Target, a bacterial DUF4160 domain-containing protein: MPTICQFHGIIIVMYLRNKEHNPPHVHAITQDFEAPFLLATGEIMEGVFPPKAKTMVKKFILKYQRELEEMWETEHYKKLPLID

Starting binder, a nanobody (VHH): QVQLQESGGGSVQAGGSLRLSCVASGSFKRVYIMDWYRQAPGKQRELVAGISMFGYIYYGDFVKGRFTISRDNAKNTVYLQMDSLKPEDTAVYYCAALALVSGDDFEDYWGHGTQVTVSS

Modelled complex:
């Protein structure tokens, strides 16, 4: 599983290209939750996620949007720097 | 801290089936994701399938419905049912896990691998 980054008890993973079924996205995982987040907006796609963690995931996605979209398209995954 | 033990590898003829198992044991809070990777001699290691403790599943493109991943969270065990095996599936199959051991840091763990050999 390509792990992209982890910060503040959240880990960001990109499931290998699920293009036939989903728009470009990542999964964020906390201790008790996992949910998909849309790369285009940083918004949760479905499920439940703690509000503070949801805000942090959105900030991460918007900061690294171009790099994440490139990884989704090329399937060349790399780890990204921590955010504050 | 986390030990991964694969089993179920072996030799079969083309068109045959094998079922791989991997048990996570040791000292950990949770095992979030369990994966199967494979590596043939002279090739890069590639993801075969993965499953999260929350039920998200994905497969490598080459699987094309031939393999099925499943998981027993209570036993921290992942399974890979491999059907319609081909000689190009010959590789060492590795279990991998993403786990939280202590604190809030996620870590990757790897098993030692199990050989799968498919003869024509």
């Amino acid at each position: 599983m390509p792990t992209i980054c982890q910060f503040h008890g959240i880990i960001i993973v990109m499931y290998l290209r699920n293009k036939e079924h989903n728009p470009p996205h990542v999964h964020a995982i906390t201790q008790d939750f996992e949910a998909p987040f849309l790369l285009a907006t940083g918004e949760i796609m479905e499920g439940v996620f703690p509000p503070k963690a949801k805000t942090m995931v959105k900030k991460f996605i918007l900061k690294y949007q171009r790099e994440l979209e490139e990884m989704w398209e090329t399937e060349h995954y790399k780890k990204l720097p921590l955010i504050d | 801290q986390v030990q991964l033990q694969e089993s179920g590898g072996g030799s079969v003829q083309a068109g045959g089936s094998l079922r791989l198992s991997c048990v996570a044991s040791g000292s950990f809070k949770r095992v979030y994701i369990m994966d199967w990777y494979r590596q043939a001699p002279g090739k890069q290691r590639e993801l075969v399938a993965g499953i999260s403790m929350f039920g998200y599943i994905y497969y490598g493109d080459f699987v094309k419905g031939r393999f099925t991943i499943s998981r027993d969270n209570a036993k921290n065990t992942v399974y890979l049912q491999m059907d319609s095996l081909k000689p190009e599936d010959t590789a060492v199959y590795y279990c991998a896990a993403l786990a939280l051991v202590s604190g809030d840091d996620f870590e990757d763990y790897w098993g030692h691998g199990t050989q799968v050999t498919v003869s024509s």

The site spans several strands and loops of the target. It combines nonpolar residues (Met1, Ile11, Ile29), rings (Tyr15, His27) and polar or acidic residues (Gln6, Gln31, Asp32, Glu34). Numbering is sequential along each chain and follows no antibody scheme. From here on, residues belong to the binder unless marked as the target's.

In CDR1, Arg30 forms a salt bridge with target Asp32, Tyr32 lies against target Ile29 and Gln31, and Ile33 touches target Met1 and Ile29. Asp35 and framework Tyr37 hydrogen-bond to the backbone of target Met1. In CDR2, Ser52, Phe54 and Tyr56 surround target Glu34, while Tyr58 meets target Met1 and Tyr15. In CDR3, Leu98 and Phe106 cover target Ile11.

All structures here are computed, and every change in binding is a prediction rather than a measurement. Each round is compared with the parent sequence, meaning the best design so far.

Round 1. What follows from Y58L/D104Y, in CDR2 and CDR3?

Prediction: Binding is expected to be weaker. Leu58 keeps target Tyr15 but trades target Met1 for Arg17, and framework Leu47 loses target Leu16. Position 104 only grazes the target before and after, so the altered packing around 58 is the likelier cause.

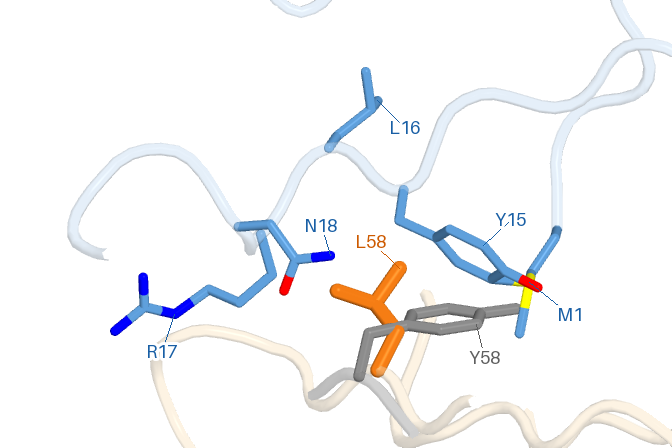
Y58L beside target Met1, Tyr15 and Arg17, with the old side chain gray, the new one orange and target residues blue. Here and below, any dashes link polar atoms that lie close in one sampled model; the description keeps to bonds found in a majority of the models.

Round 2. How do the histidines of Y56H/D104H fare?

Prediction: The design is far inferior by the score. Tyr56 had rested against target Tyr15, His27 and Glu34, and a smaller, more polar ring may fill that space poorly. No reliable complex emerges, so the new contacts are unknown.

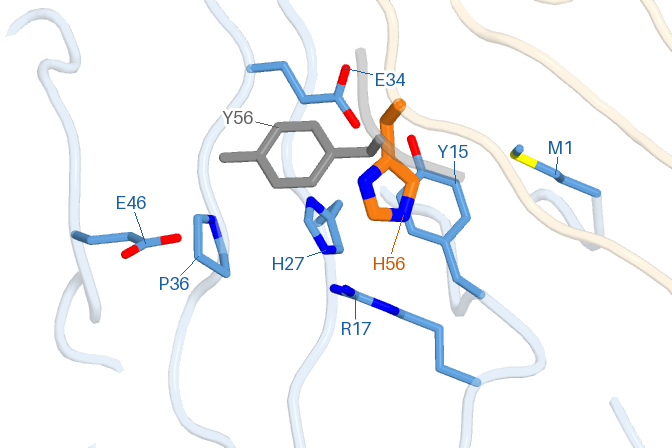
Y56H near target Tyr15, His27 and Glu34.

Round 3. What about exchanging aromatic rings with Y32F/Y56W?

Prediction: Computed affinity is about the same, and the parent sequence stays. Phe32 retains its packing but loses the hydrogen bond to the backbone of target Gln31. Trp56 leaves target Tyr15 and reaches target Pro36 and Glu46, while Tyr58 gains target His27. Gains and losses may cancel.

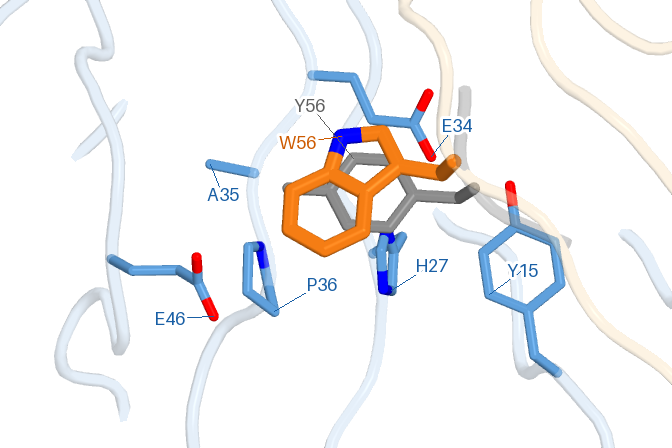
Y56W among target Tyr15, His27, Pro36 and Glu46.

Round 4. What does Y32A/F54Y do?

Prediction: Predicted binding is much weaker, and the binder cannot be placed with confidence. Alanine removes the ring that covered target Ile29 and Gln31, while tyrosine adds a hydroxyl where Phe54 lay along target Asp32, Phe33 and Glu34. Either replacement could be responsible.

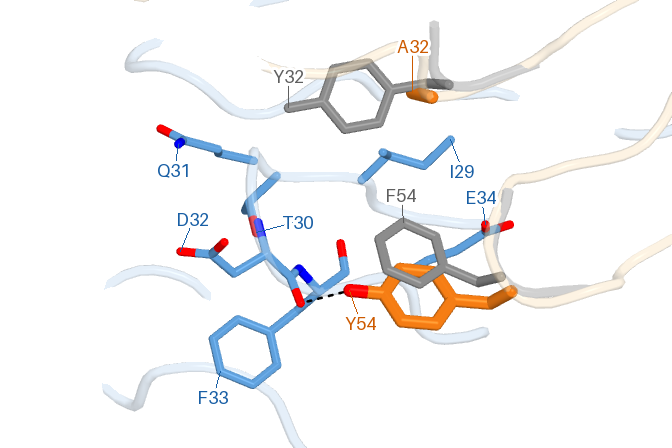
Y32A/F54Y along target Ile29 through Glu34.

Round 5. How does R30L/Y58F, in CDR1 and CDR2, compare?

Prediction: It has lower predicted affinity. Leu30 still touches target Gln31, but loses arginine's hydrogen bond to that backbone and its salt bridge with target Asp32. Phe58 keeps the same partners as tyrosine, which points to the lost polar contacts as the cost.

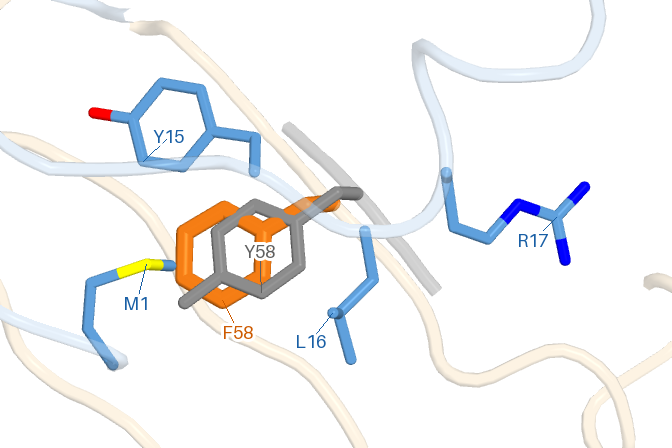
Y58F beside target Met1 and Tyr15.

Round 6. What happens with Y32R/D35S, both in CDR1?

Prediction: Modelled affinity is far lower, with no dependable binding geometry. Arginine would put a charge where a ring met nonpolar target Ile29, and serine may be too short to reach the backbone of target Met1 as Asp35 does. Their effects cannot be separated.

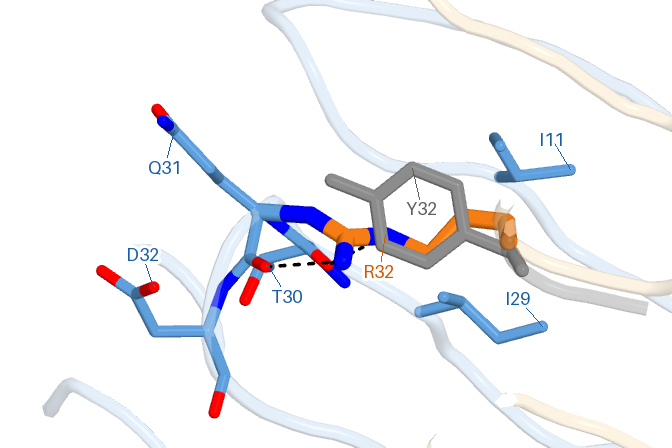
Y32R near target Ile11, Ile29 and Gln31.

Round 7. How does the design respond to Y56R/Y58W in CDR2?

Prediction: It is inferior by the score. Arg56 forms salt bridges with target Glu34 and Glu46, but the binder shifts, and Trp58 merely brushes target Asn18. Arg30 loses its salt bridge, Ile33 leaves target Ile29, and Asp35 trades its hydrogen bond to target Met1 for a salt bridge with target Arg17. The new charge pairs apparently do not repay the disruption.

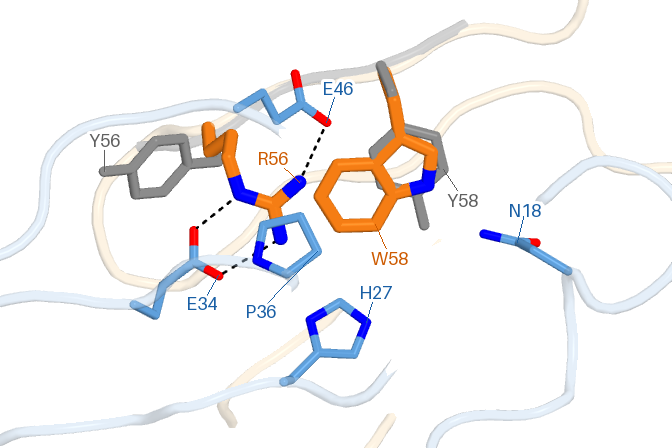
Y56R/Y58W near target Asn18, Glu34 and Glu46, with the old binder laid onto the new pose.

Round 8. What is the effect of F106Y/D108E in CDR3?

Prediction: Predicted binding is weaker. Tyr106 keeps phenylalanine's contacts with target Gln6 and Ile11, and Glu108 only skims target Met1 and Thr3. The contacts do not explain the result, though burying the added hydroxyl could be costly.

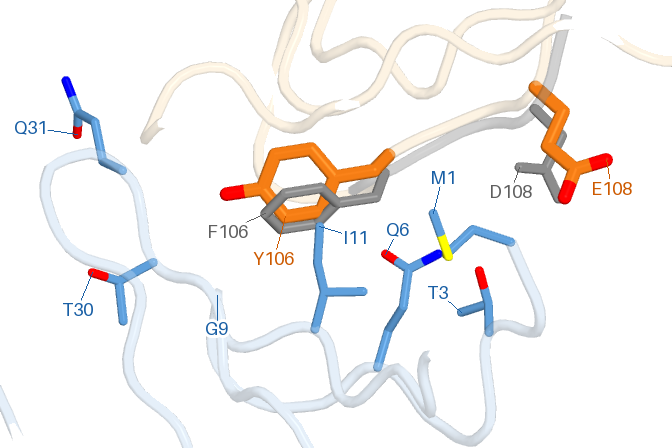
F106Y/D108E with target Thr3, Gln6 and Ile11.

Round 9. What comes of the smaller side chains in Y56T/F106L?

Prediction: Affinity is predicted to be lower. Thr56 hydrogen-bonds to target Glu34 but no longer reaches target His27. Leu106 loses the backbone hydrogen bond to target Gln6, and Arg30 loses its polar contacts. The rings may help seat the whole binder.

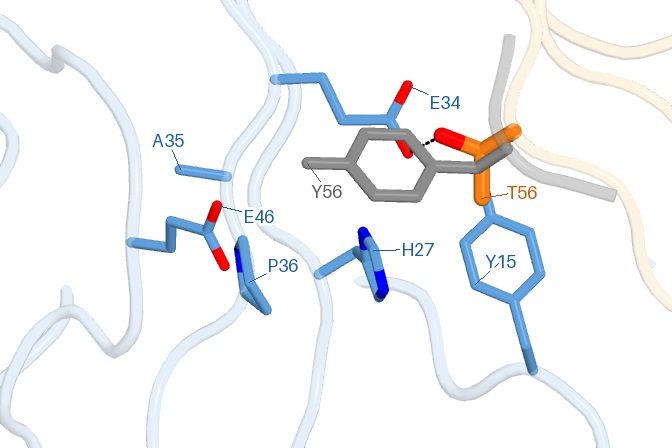
Y56T beside target Tyr15, His27 and Glu34.

Round 10. How does Y58P/D108E fare?

Prediction: Modelled binding is stronger, and this becomes the parent sequence. Pro58 retains target Met1 and Tyr15. Where Asp108 scarcely reached target Thr3, Glu108 now packs against it, hydrogen-bonds to it and forms a salt bridge with target Lys79. Phe106 also gains target Ile29 and Thr30. Glutamate's extra length plausibly helps, although it made no such bonds alongside Tyr106 in round 8, so context seems to matter.

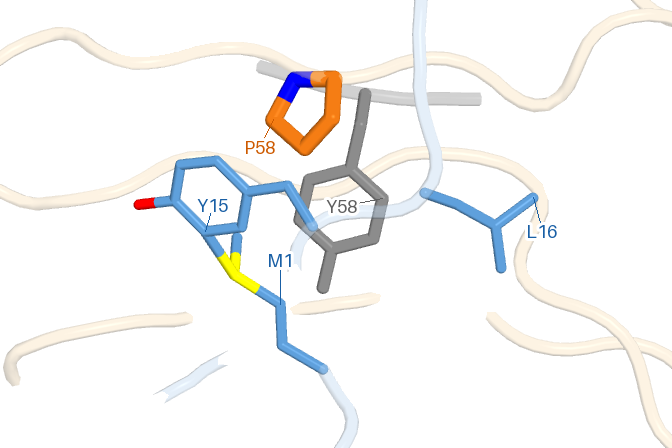
Y58P beside target Met1, Tyr15 and Leu16.

Round 11. What does adding hydroxyls through F54Y/F106Y do?

Prediction: The result is far inferior by the score and yields no trustworthy complex. Phe54 had lined target Asp32 through Glu34, and Phe106 had covered target Ile11, Ile29 and Thr30. Tyr106 still allowed a defined complex in round 8, whereas neither Tyr54 design does, casting suspicion on F54Y without isolating it.

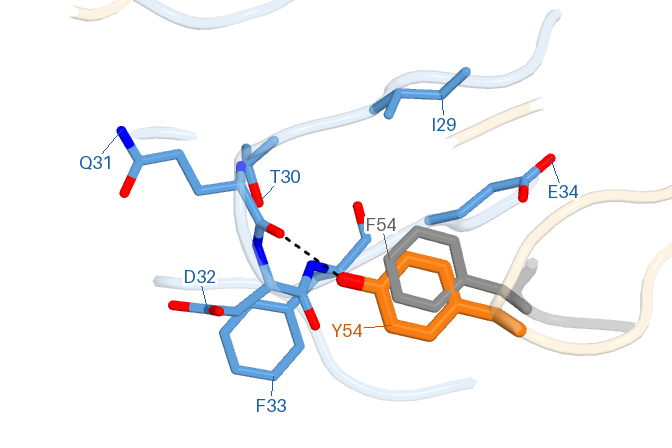
F54Y against target Asp32, Phe33 and Glu34.

Round 12. What follows from Y32K/S52Y, in CDR1 and CDR2?

Prediction: Much weaker binding is predicted, and the binder's placement is uncertain. Lysine removes the flat surface facing target Ile29 and Gln31. Tyrosine may crowd the spot where little Ser52 hydrogen-bonds to target Glu34.

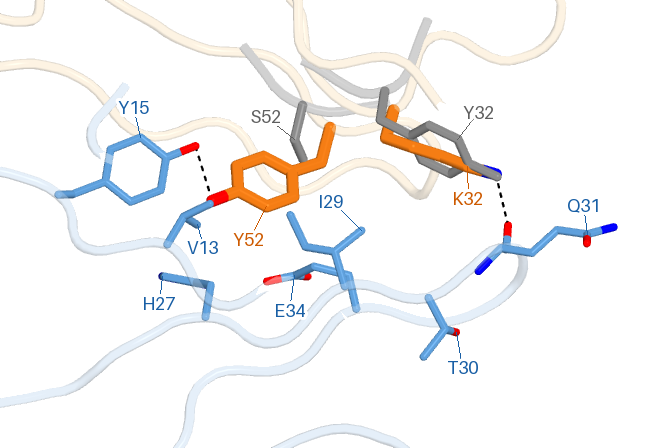
Y32K/S52Y near target Ile29, Gln31 and Glu34.

Round 13. How do the amides of D35N/S52Q compare?

Prediction: Computed affinity is far lower, again without a reliable structure. Asp35 sits by target Met1, where its charge may complement the chain's amino terminus in a way neutral asparagine cannot. Glutamine may also be too long to reproduce serine's bond to target Glu34.

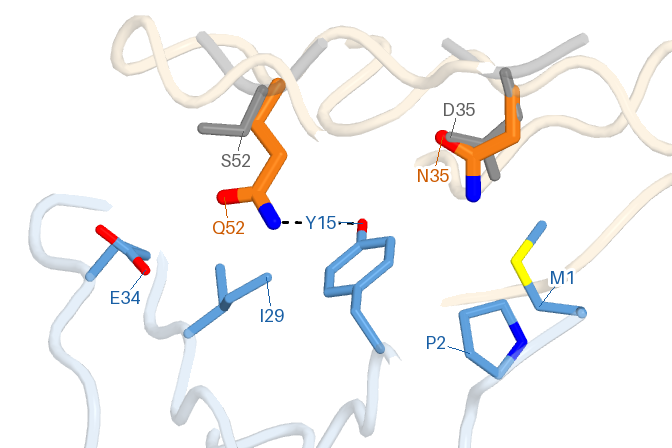
D35N/S52Q with target Met1, Pro2 and Glu34.

Round 14. What happens with Y32F/F106I, in CDR1 and CDR3?

Prediction: By the score, this design is inferior. Phe32 gains target Ile11 but loses its hydrogen bond to target Gln31. Ile106 keeps target Ile11 while losing target Gln6, Ile29 and Thr30. Since Y32F was part of a neutral pair in round 3, the missing ring at 106 is the likelier cause.

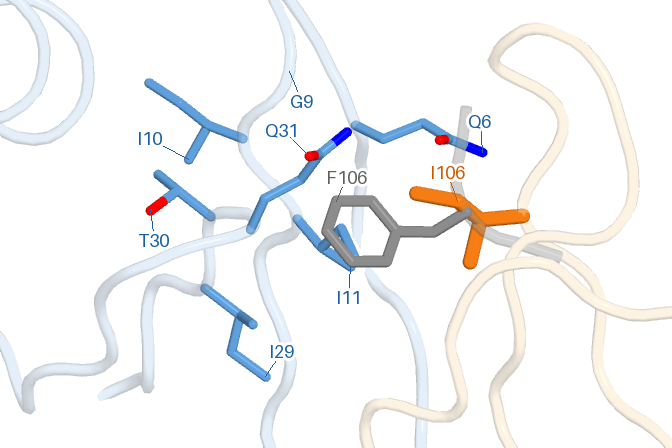
F106I among target Gln6, Ile11, Ile29 and Thr30.

Round 15. What about the neighbouring CDR3 replacements D105A/F106L?

Prediction: They give lower predicted affinity. Position 105 hardly meets target Gln6 in either form. Leu106 keeps its backbone hydrogen bond this time but loses target Ile29 and Thr30, and Leu100 leaves target Gln31. Leucine seems unable to span the patch that phenylalanine covers.

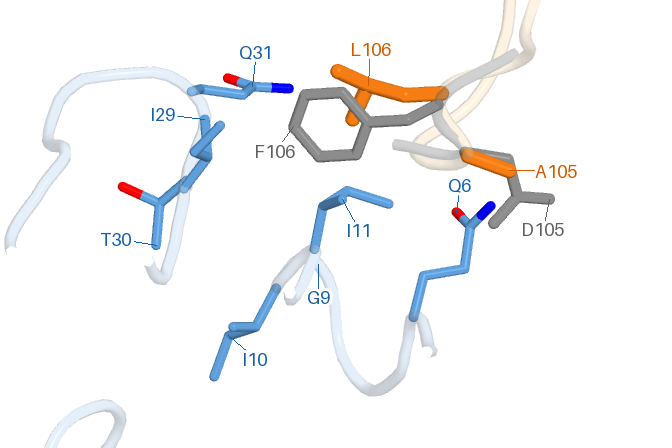
D105A/F106L near target Gln6, Ile11 and Ile29.

Round 16. What is the effect of I33W/Y56N, in CDR1 and CDR2?

Prediction: Binding is modelled as much weaker, and no convincing arrangement is found. Tryptophan may overfill the space Ile33 occupies by target Met1 and Ile29, while asparagine gives up the ring that met target Tyr15 and His27.

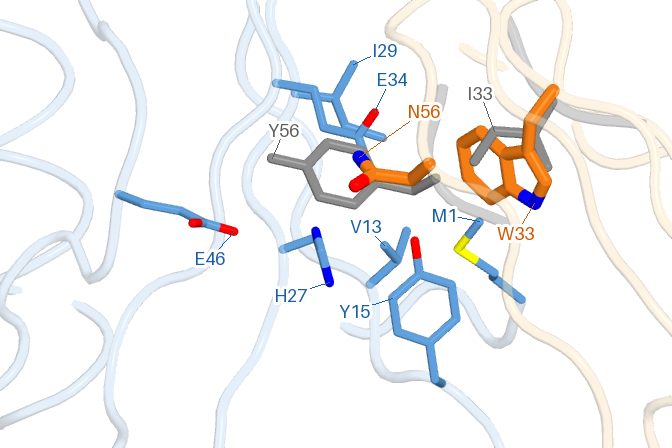
I33W/Y56N with target Met1, Tyr15, His27 and Ile29.

Round 17. How does L98Y/F106M, in CDR3, turn out?

Prediction: Predicted affinity is far lower. Tyr98 keeps target Ile11 and adds target Thr3, but Glu108 loses its bonds to target Thr3 and Lys79. Met106 gives up target Ile29 and Thr30, and Tyr32 also leaves target Ile29. The larger residue at 98 may displace Glu108, compounding the loss of the ring at 106.

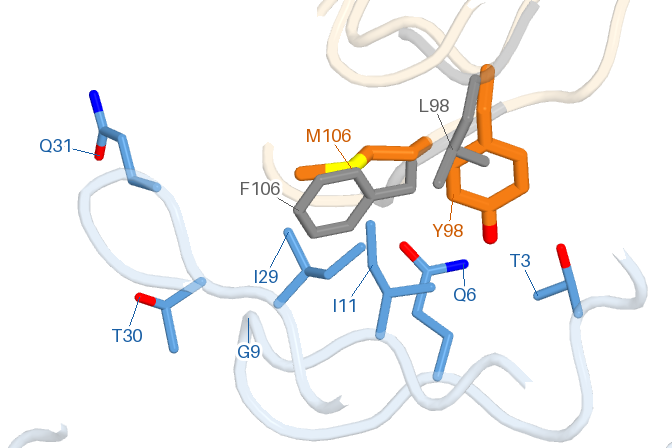
L98Y/F106M near target Thr3, Ile11 and Ile29.

Round 18. What comes of P58Y/L100M, in CDR2 and CDR3?

Prediction: This design is superior by the score and becomes the parent sequence. The restored Tyr58 meets target Met1 and Tyr15, as proline did, and Met100 meets target Gln31, as leucine did. Unchanged partners leave the gain unexplained. A broader ring or a more flexible chain may fit more closely, but neither replacement is tested alone.

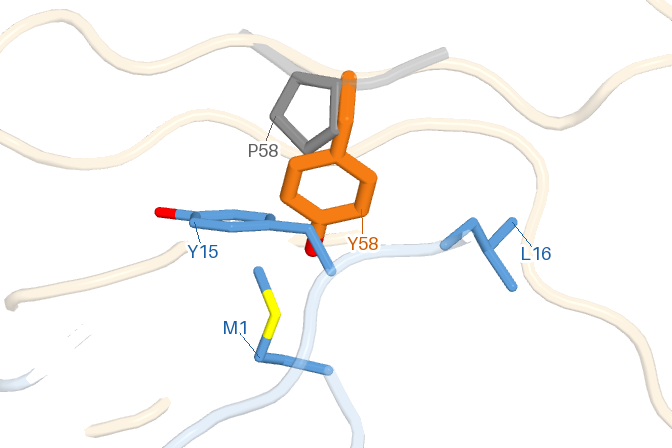
P58Y beside target Met1, Tyr15 and Leu16.

Round 19. What does G103P/F106N do in CDR3?

Prediction: Expected binding is much weaker. Pro103 loses glycine's faint touch on target Gln31. Asn106 adds a hydrogen bond to target Gln6 but gives up target Ile10, Ile29 and Thr30, which Phe106 covers in the parent sequence. Asp35 also loses packing with target Met1, and Tyr56 a hydrogen bond to target Glu46. A small amide probably suits the nonpolar patch poorly, and proline may distort the loop.

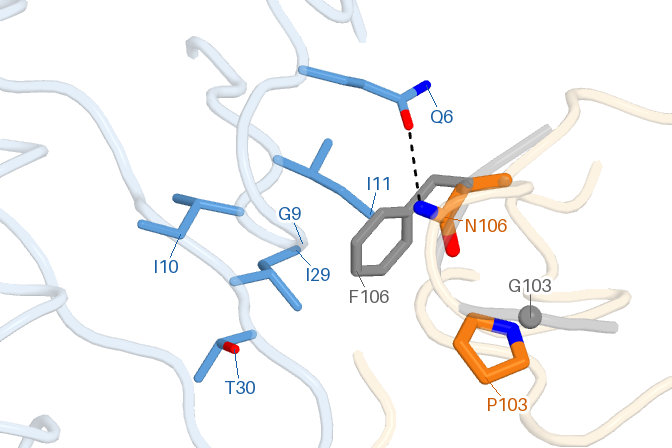
G103P/F106N near target Gln6, Ile10, Ile11 and Ile29.

The best design overall comes from round 18: QVQLQESGGGSVQAGGSLRLSCVASGSFKRVYIMDWYRQAPGKQRELVAGISMFGYIYYGDFVKGRFTISRDNAKNTVYLQMDSLKPEDTAVYYCAALAMVSGDDFEEYWGHGTQVTVSS

It differs from the start by L100M/D108E, and its predicted binding is much stronger.

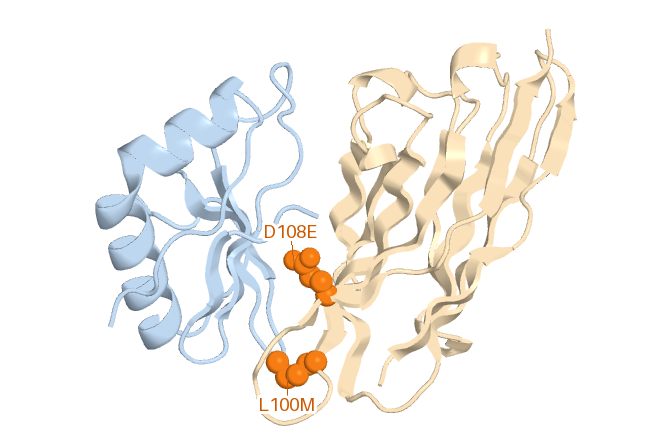
The final complex, with the target pale blue, the binder pale orange and the L100M/D108E side chains as orange spheres.

Against this target, the predictions favor aromatic packing bordered by well-placed polar groups. They prefer phenylalanine at 106, over target Ile10, Ile11 and Ile29, and every design with another residue there is inferior by the score. They also favor aromatic rings at 32 and 56, phenylalanine at 54, tyrosine at 58, and medium-sized nonpolar side chains at 33, 98 and 100, with methionine at 100 in the best design. The preferred polar contacts are Arg30 with target Asp32, Asp35 and Tyr37 with the backbone of target Met1, a small Ser52 with target Glu34, and Glu108 reaching target Thr3 and Lys79.

Because replacements come in pairs, these individual preferences are inferences. With that limit, the predictions argue against removing the rings at 32, 56 or 106, adding hydroxyls at 54 or 106, enlarging 33, 52 or 98, neutralizing 30 or 35, and gaining salt bridges at the price of shifting the binder.